Student: The target is a YCII-related domain-containing protein, or one domain of it: MTVFAVEYVYAANSTETRNEVRPAHREWTGSLAQDGVIVASGPYGDGAGALLIFAASDEAALNSILKQDPFAAAGVIAGTRITEWSPVTGMLAGLAA

The starting binder is a nanobody: DVQLVESGGGLVQAGGSLRLSCAASGFTDDYLVSYWGRQAPGKGREWVSGIFADDGVTAYASSVKGRFTISRDNAKNTLYLQMNNLKPEDTALYYCVKLETSGSNDYFSGDMEKYWGQGTQVTVSS

A model of the two together, with the target as the first chain:
């Protein structure tokens, strides 16, 4: 099992649409958190994006999961960066082991 | 001149079904996502269901999952919402949305153009 840091960049004119979609998005993230697929997620403090920490078998499996995000299906994500992450210090240390 | 025209709404009893249509015209560019939203009286707009242009993958709000089905007919440039087992809380103005990117090939591109129609009313009586 591999841990991924996923960063969203929201489209500049997306605030109203994101407000519409946010309840569905939160249900999606909540369900994945219950399943242990999302380790943590939340918006950045500036409101321009979000960080999501995923456990997935590989990047292809992760991309399939991400396409189910209501934010993606509503077109509000301007960019996604997916990076394999090996936390070595802190409460999540050894998660990817 | 881009136009989206919704139809198929009406008055239906709880437990009933309706099929909404959204006819699109005037689009000359690729689009990434189409979706249905709704707005109940006195409430904010709510995303209901979306479909990706490239592979037809669908996503649903939990309140409608298992009851509503989004689909499209690319030959007719038409988006559909099949609504089954309707409940009074489904009463709303339903509108379709299309998002169009300017020259980008990434469905996560910024600066997307958003188009929507006037909507079609669905009223579910108890």
């Amino acid at each position: 099992m591999t841990v991924f840091a996923v960063e969203y960049v929201y489209a500049a004119n997306s605030t109203e649409t994101r407000n519409e979609v946010r309840p569905a998005h939160r249900e999606w993230t909540g369900s994945l958190a219950q399943d242990g697929v999302i380790v943590a997620s939340g918006p950045y403090g500036d409101g321009a994006g979000a960080l999501l920490i995923f456990a997935a078998s590989d990047e292809a499996a992760l991309n399939s999961i991400l396409k189910q995000d209501p934010f993606a299906a509503a077109g509000v994500i301007a960019g996604t960066r997916i990076t394999e992450w090996s936390p070595v210090t802190g409460m999540l240390a050894g998660l990817a082991a | 001149d881009v136009q989206l025209v919704e139809s198929g709404g009406g008055l239906v009893q709880a437990g009933g079904s309706l099929r909404l249509s959204c006819a699109a015209s005037g689009f000359t560019d690729d689009y990434l996502v189409s979706y249905w939203g709704r707005q109940a009286p006195g409430k904010g707009r709510e995303w209901v269901s979306g479909i990706f242009a490239d592979d037809g993958v669908t996503a649903y709000a939990s309140s409608v999952k298992g009851r509503f089905t989004i689909s499209r007919d690319n030959a007719k440039n038409t988006l559909y919402l099949q609504m089954n087992n309707l409940k009074p809380e489904d009463t709303a103005l339903y509108y379709c949305v299309k998002l169009e990117t300017s020259g980008s090939n990434d469905y996560f591109s910024g600066d997307m153009e958003k188009y929507w129609g006037q909507g079609t009313q669905v009223t579910v009586s108890s």

Where do they meet?

Tutor: The nanobody covers two mostly helical stretches of the target, around E16 to E27 and K67 to A74, plus neighbouring loops and strands. Numbering runs sequentially along each chain, without an antibody scheme. Every structure and outcome here is computed, with no affinity measurement behind it.

Student: The first trial is G50T in the binder's CDR2, where glycine just grazes target A73. What happens?

Tutor: Predicted affinity falls sharply, and the variant cannot be placed reliably. There is probably no room for a side chain.

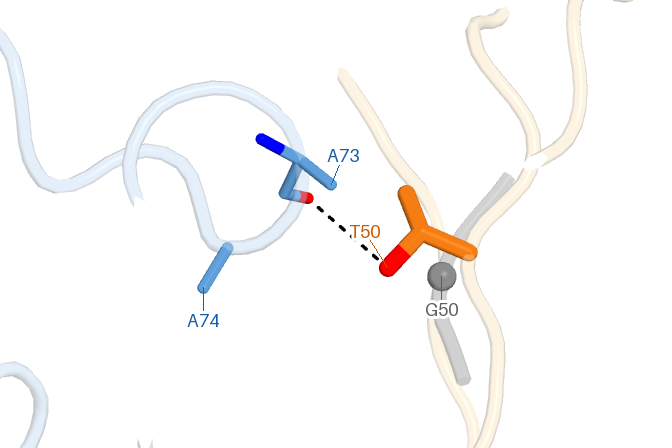
G50T beside target A73 and A74, in the close-up colours of gray for old, orange for new and blue for target residues. Only one of the repeated predictions is pictured each time, with dashes for its possible hydrogen bonds; a bond that most other predictions lack is treated as absent in the text.

Student: What about F108Y in CDR3? The phenylalanine rests against target I77, A78 and G79.

Tutor: Predicted affinity rises greatly, making this the running best. Tyrosine adds a hydroxyl but only brushes target A78, so the contacts don't explain the gain.

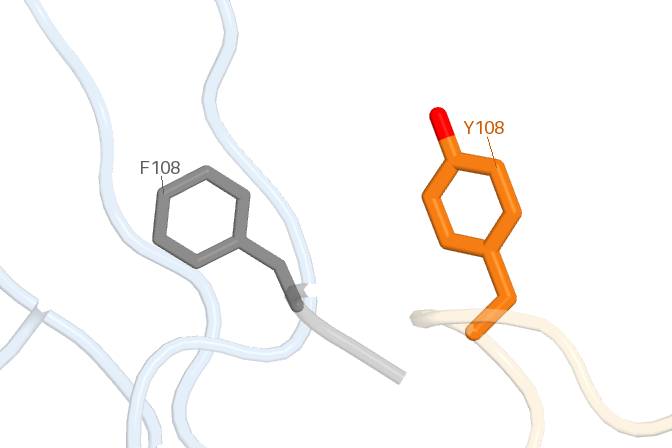
F108Y, with the old binder laid onto the new pose and no target residue near enough to draw.

Student: And D111E, at a CDR3 aspartate with no lasting target contact?

Tutor: Predicted affinity holds about level, so D111 stays. The longer glutamate skims target A12 and N13, and binder G110 gains a backbone hydrogen bond with A12, to no evident benefit.

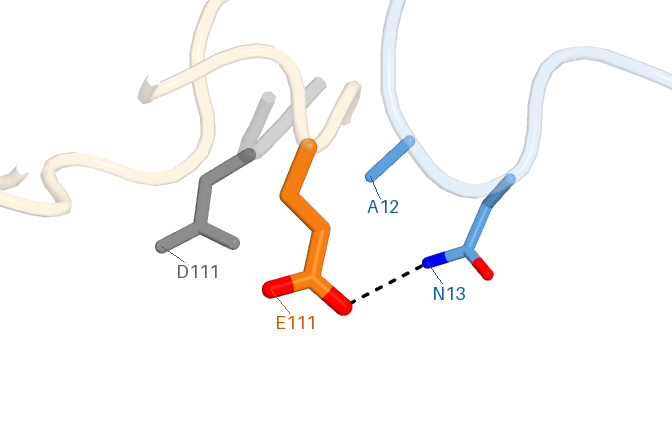
D111E near target A12 and N13.

Student: In CDR2, D55 forms a salt bridge with target K67. How does D55T fare?

Tutor: Predicted affinity falls steeply. No dependable pose emerges, but losing the negative charge beside that lysine is a plausible cause.

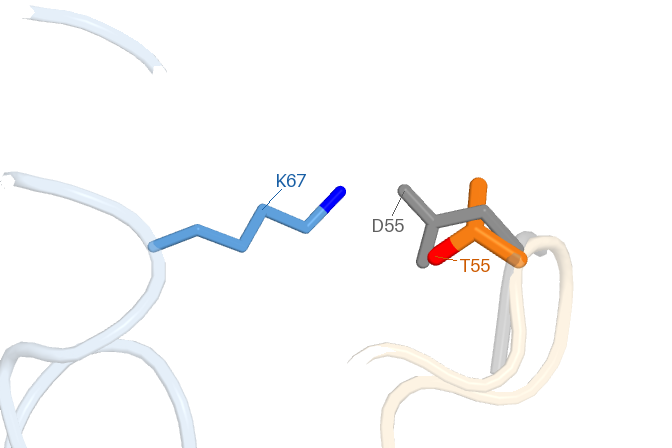
D55T laid onto the earlier design's pose, with target K67.

Student: Nearby, F52 lies against target K67, A72 and A73. What does F52Y do?

Tutor: Predicted affinity rises, and F52Y joins F108Y in the running best. The ring keeps those contacts while its hydroxyl hydrogen-bonds to the backbone of K67 and A73, which likely explains the gain.

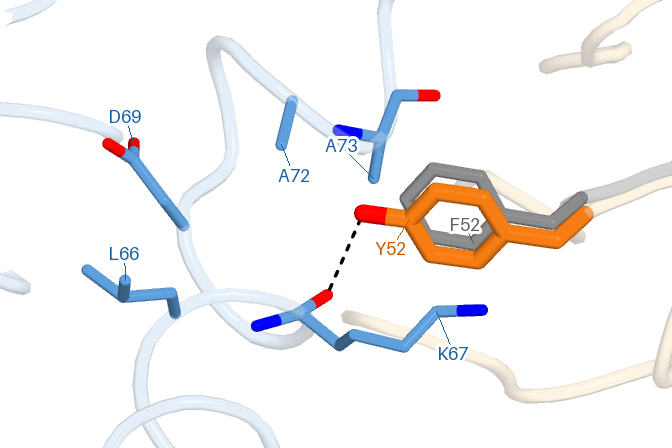
F52Y with target K67, A72 and A73.

Student: L99 in CDR3 lightly touches target A74 and G75. What comes of L99V?

Tutor: Predicted affinity rises, so this replacement is carried forward too. Valine settles against target G75. Binder T101 now hydrogen-bonds to that glycine's backbone and contacts target A78, while binder G110 makes a backbone hydrogen bond with target A12. The shorter side chain may let the loop sit closer.

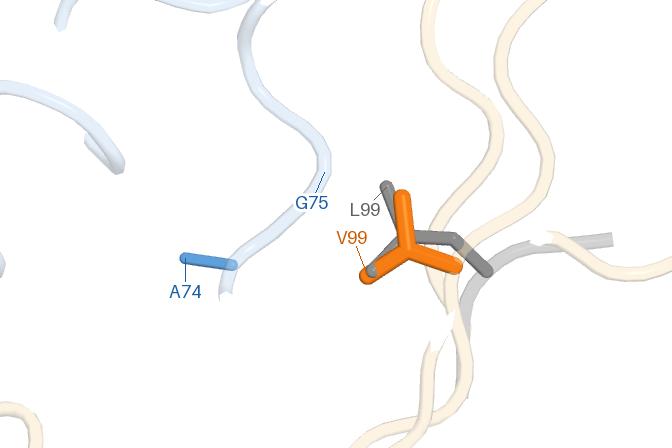
L99V beside target A74 and G75.

Student: How about S104T, where the CDR3 serine contacts target V9?

Tutor: There is little change in predicted affinity, and serine stays. Threonine only grazes target A78, while binder D106 picks up target R81, perhaps an even trade.

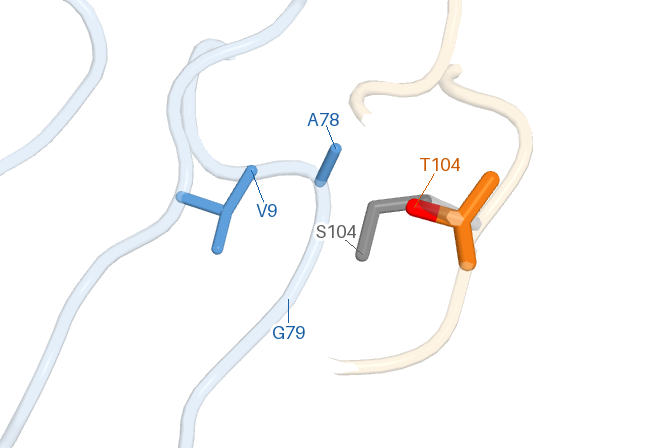
S104T with target V9, A78 and G79.

Student: In CDR1, Y35 leans on target A74. What follows from Y35I?

Tutor: A large fall in predicted affinity. Isoleucine still reaches A74, and binder M112 gains target A11 and A78. However, binder V33 loses target A74, and binder T101 loses target G75 and A78. The tyrosine may help position its neighbours.

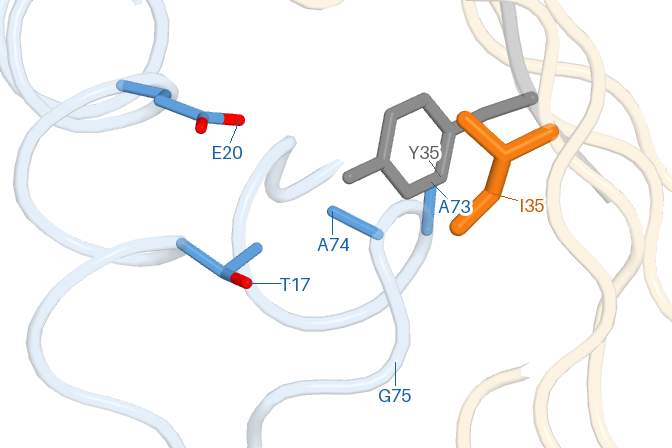
Y35I among target T17, E20, A73, A74 and G75.

Student: Binder Y52 contacts target K67, A72 and A73 and hydrogen-bonds to the backbone there. What happens with Y52G?

Tutor: Predicted affinity falls a long way. Glycine makes no stable contact, binder D54 loses its salt bridge to target K67, and binder T58 and A59 let go of target Q68. The ring seems to brace much of CDR2.

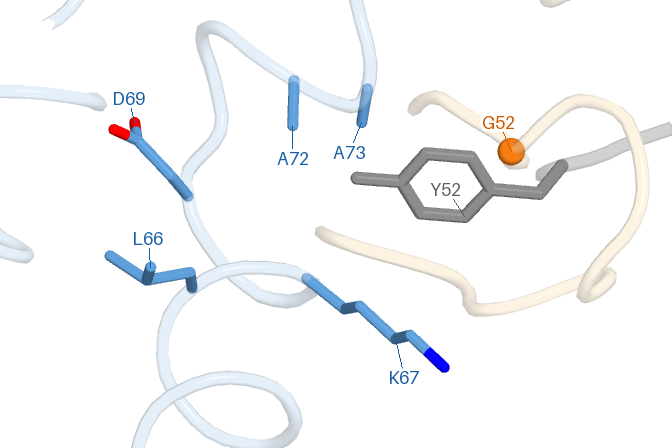
Y52G with target K67, A72 and A73.

Student: And V33L in CDR1, where valine sits against target A73 and A74?

Tutor: Predicted affinity falls heavily. Leucine keeps only A73. Binder M112 and K114 find new contacts, but binder T101 and G110 lose their hydrogen bonds to the target. The extra length probably disturbs the fit of CDR3.

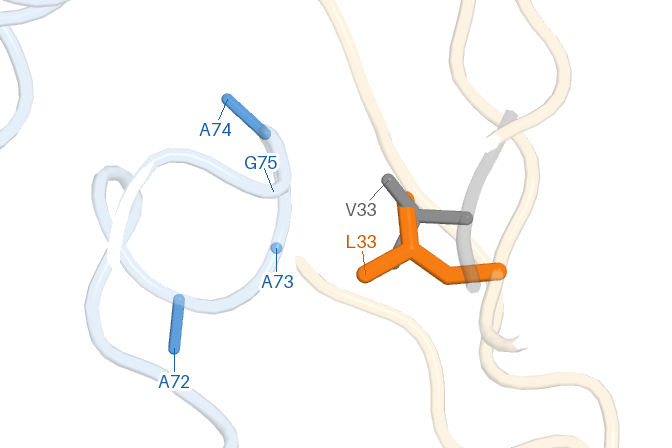
V33L beside target A72 through G75.

Student: What about S104I, replacing the serine that touches target V9?

Tutor: Predicted affinity is essentially unchanged, as is the running best. Isoleucine contacts target V9, A78 and G79, but extra hydrophobic contact here apparently earns little.

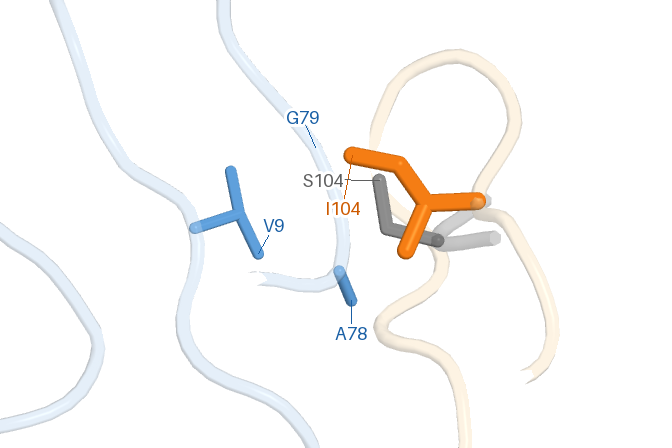
S104I with target V9, A78 and G79.

Student: Y52H replaces the tyrosine hydrogen-bonded to target K67 and A73. What is the result?

Tutor: Predicted affinity stays about the same, and tyrosine is retained. Histidine touches target K67 and A72 and keeps the hydrogen bond to the K67 backbone. An aromatic ring with that bond may be enough.

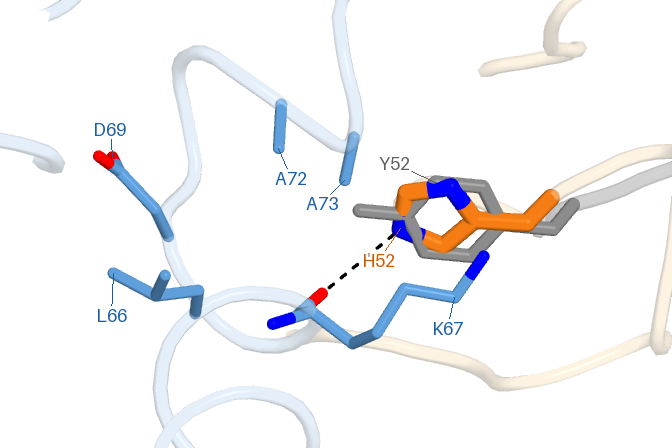
Y52H with target K67, A72 and A73.

Student: And Y52L, replacing that same ring against target K67, A72 and A73?

Tutor: Here predicted affinity falls sharply. Leucine touches only K67, and despite some new contacts elsewhere, binder D54 and T101 lose their partners. Hydrophobic bulk seems a poor substitute for a flat, hydrogen-bonding ring.

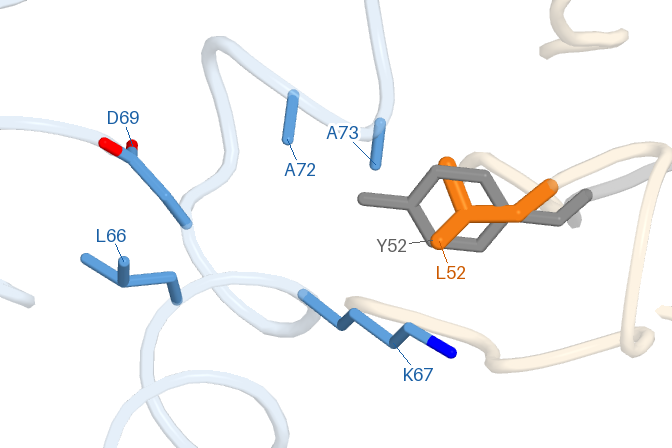
Y52L with target K67, A72 and A73.

Student: V57 in CDR2 also rests on target K67. How does V57W do?

Tutor: Predicted affinity falls. Tryptophan still contacts K67, so the contacts offer no clear reason, though its bulk may be awkward.

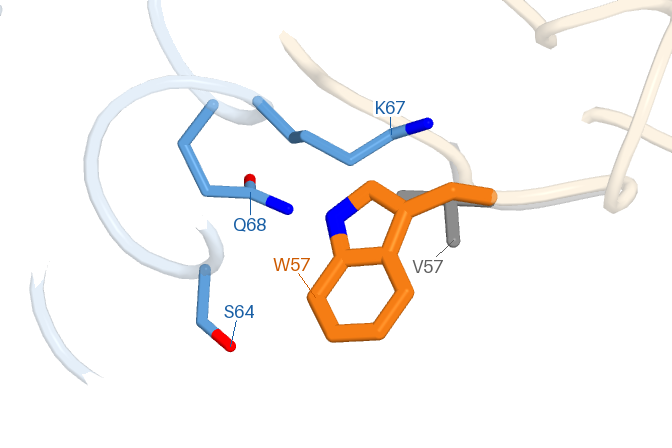
V57W near target S64, K67 and Q68.

Student: What does Y52D do, swapping the ring beside target K67, A72 and A73 for an acid?

Tutor: It brings a steep fall in predicted affinity. Aspartate finds no lasting contact, even with the lysine nearby, and binder D54 and T101 again lose theirs. It is probably too short, and its carboxylate cannot donate a hydrogen bond.

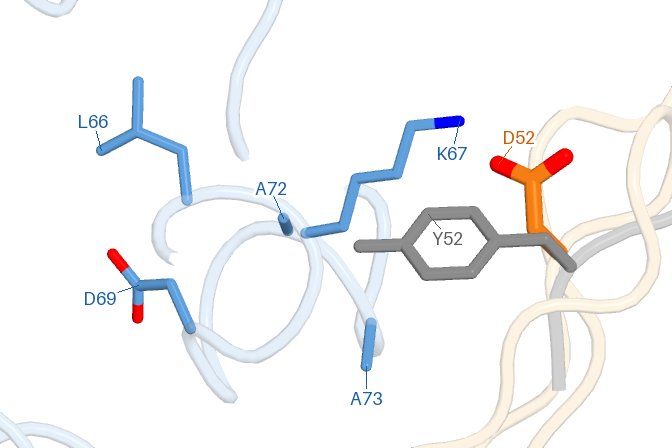
Y52D with target K67, A72 and A73.

Student: How about G50N, at the CDR2 glycine that skims target A73?

Tutor: Predicted affinity falls far, and no trustworthy pose is found. As with threonine, crowding is the likely cause.

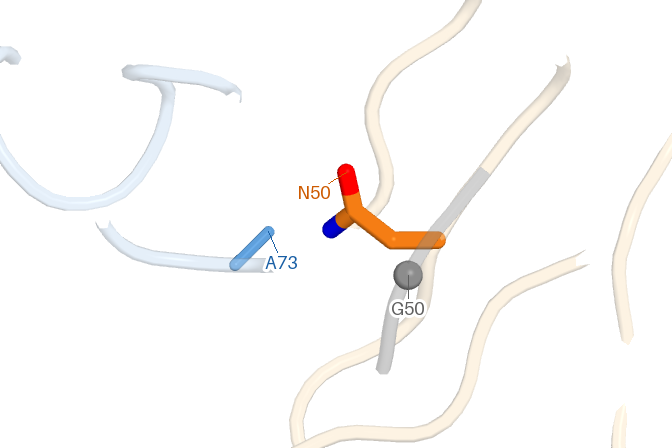
G50N beside target A73.

Student: D54 in CDR2 has a salt bridge to target K67. What happens with D54Q?

Tutor: Predicted affinity hardly moves, so aspartate stays. Glutamine makes no persistent contact, suggesting this bridge is dispensable, perhaps because binder D55 also pairs with the lysine.

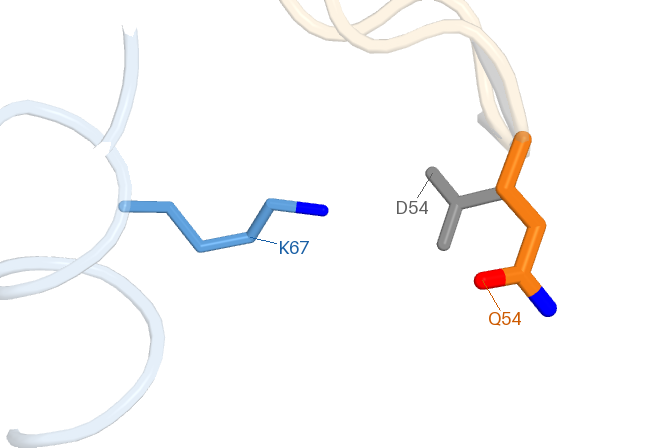
D54Q beside target K67.

Student: Which design is best overall?

Tutor: The one carrying F52Y, L99V and F108Y: DVQLVESGGGLVQAGGSLRLSCAASGFTDDYLVSYWGRQAPGKGREWVSGIYADDGVTAYASSVKGRFTISRDNAKNTLYLQMNNLKPEDTALYYCVKVETSGSNDYYSGDMEKYWGQGTQVTVSS

Its predicted affinity is far above the starting design's, and its interface is modelled with confidence.

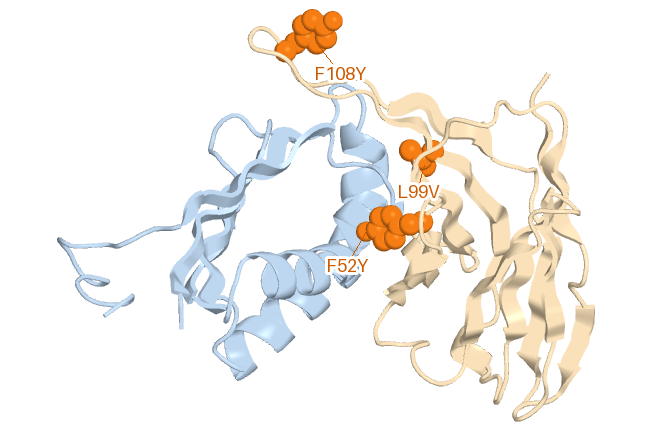
The final complex, with the target pale blue, the binder pale orange and the side chains from F52Y, L99V and F108Y as orange spheres.

Student: So what does this target want from a binder?

Tutor: Around target K67, the predictions favor an aromatic ring at binder position 52 that can hydrogen-bond to the backbone, either tyrosine or histidine. They also favor aspartate at 55 and valine over tryptophan at 57, while the charge at 54 looks optional.

Against the target's small A73, A74 and G75, they favor a close fit: glycine at binder position 50, valines at 33 and 99, and tyrosine at 35. Tyrosine is strongly preferred to phenylalanine at 108, for unclear reasons, whereas 104 and 111 tolerate the replacements tried.

Binder W47 on the patch around target V21 and P70, binder R45 and K114 at target E20, and CDR3 hydrogen bonds to the target backbone also support the modelled interface, though no trial replaces those residues.

The predictions argue against adding a side chain at binder position 50, enlarging the valines at 33, 57 or 99, removing the rings at 35 or 52, or giving up the aspartate at 55.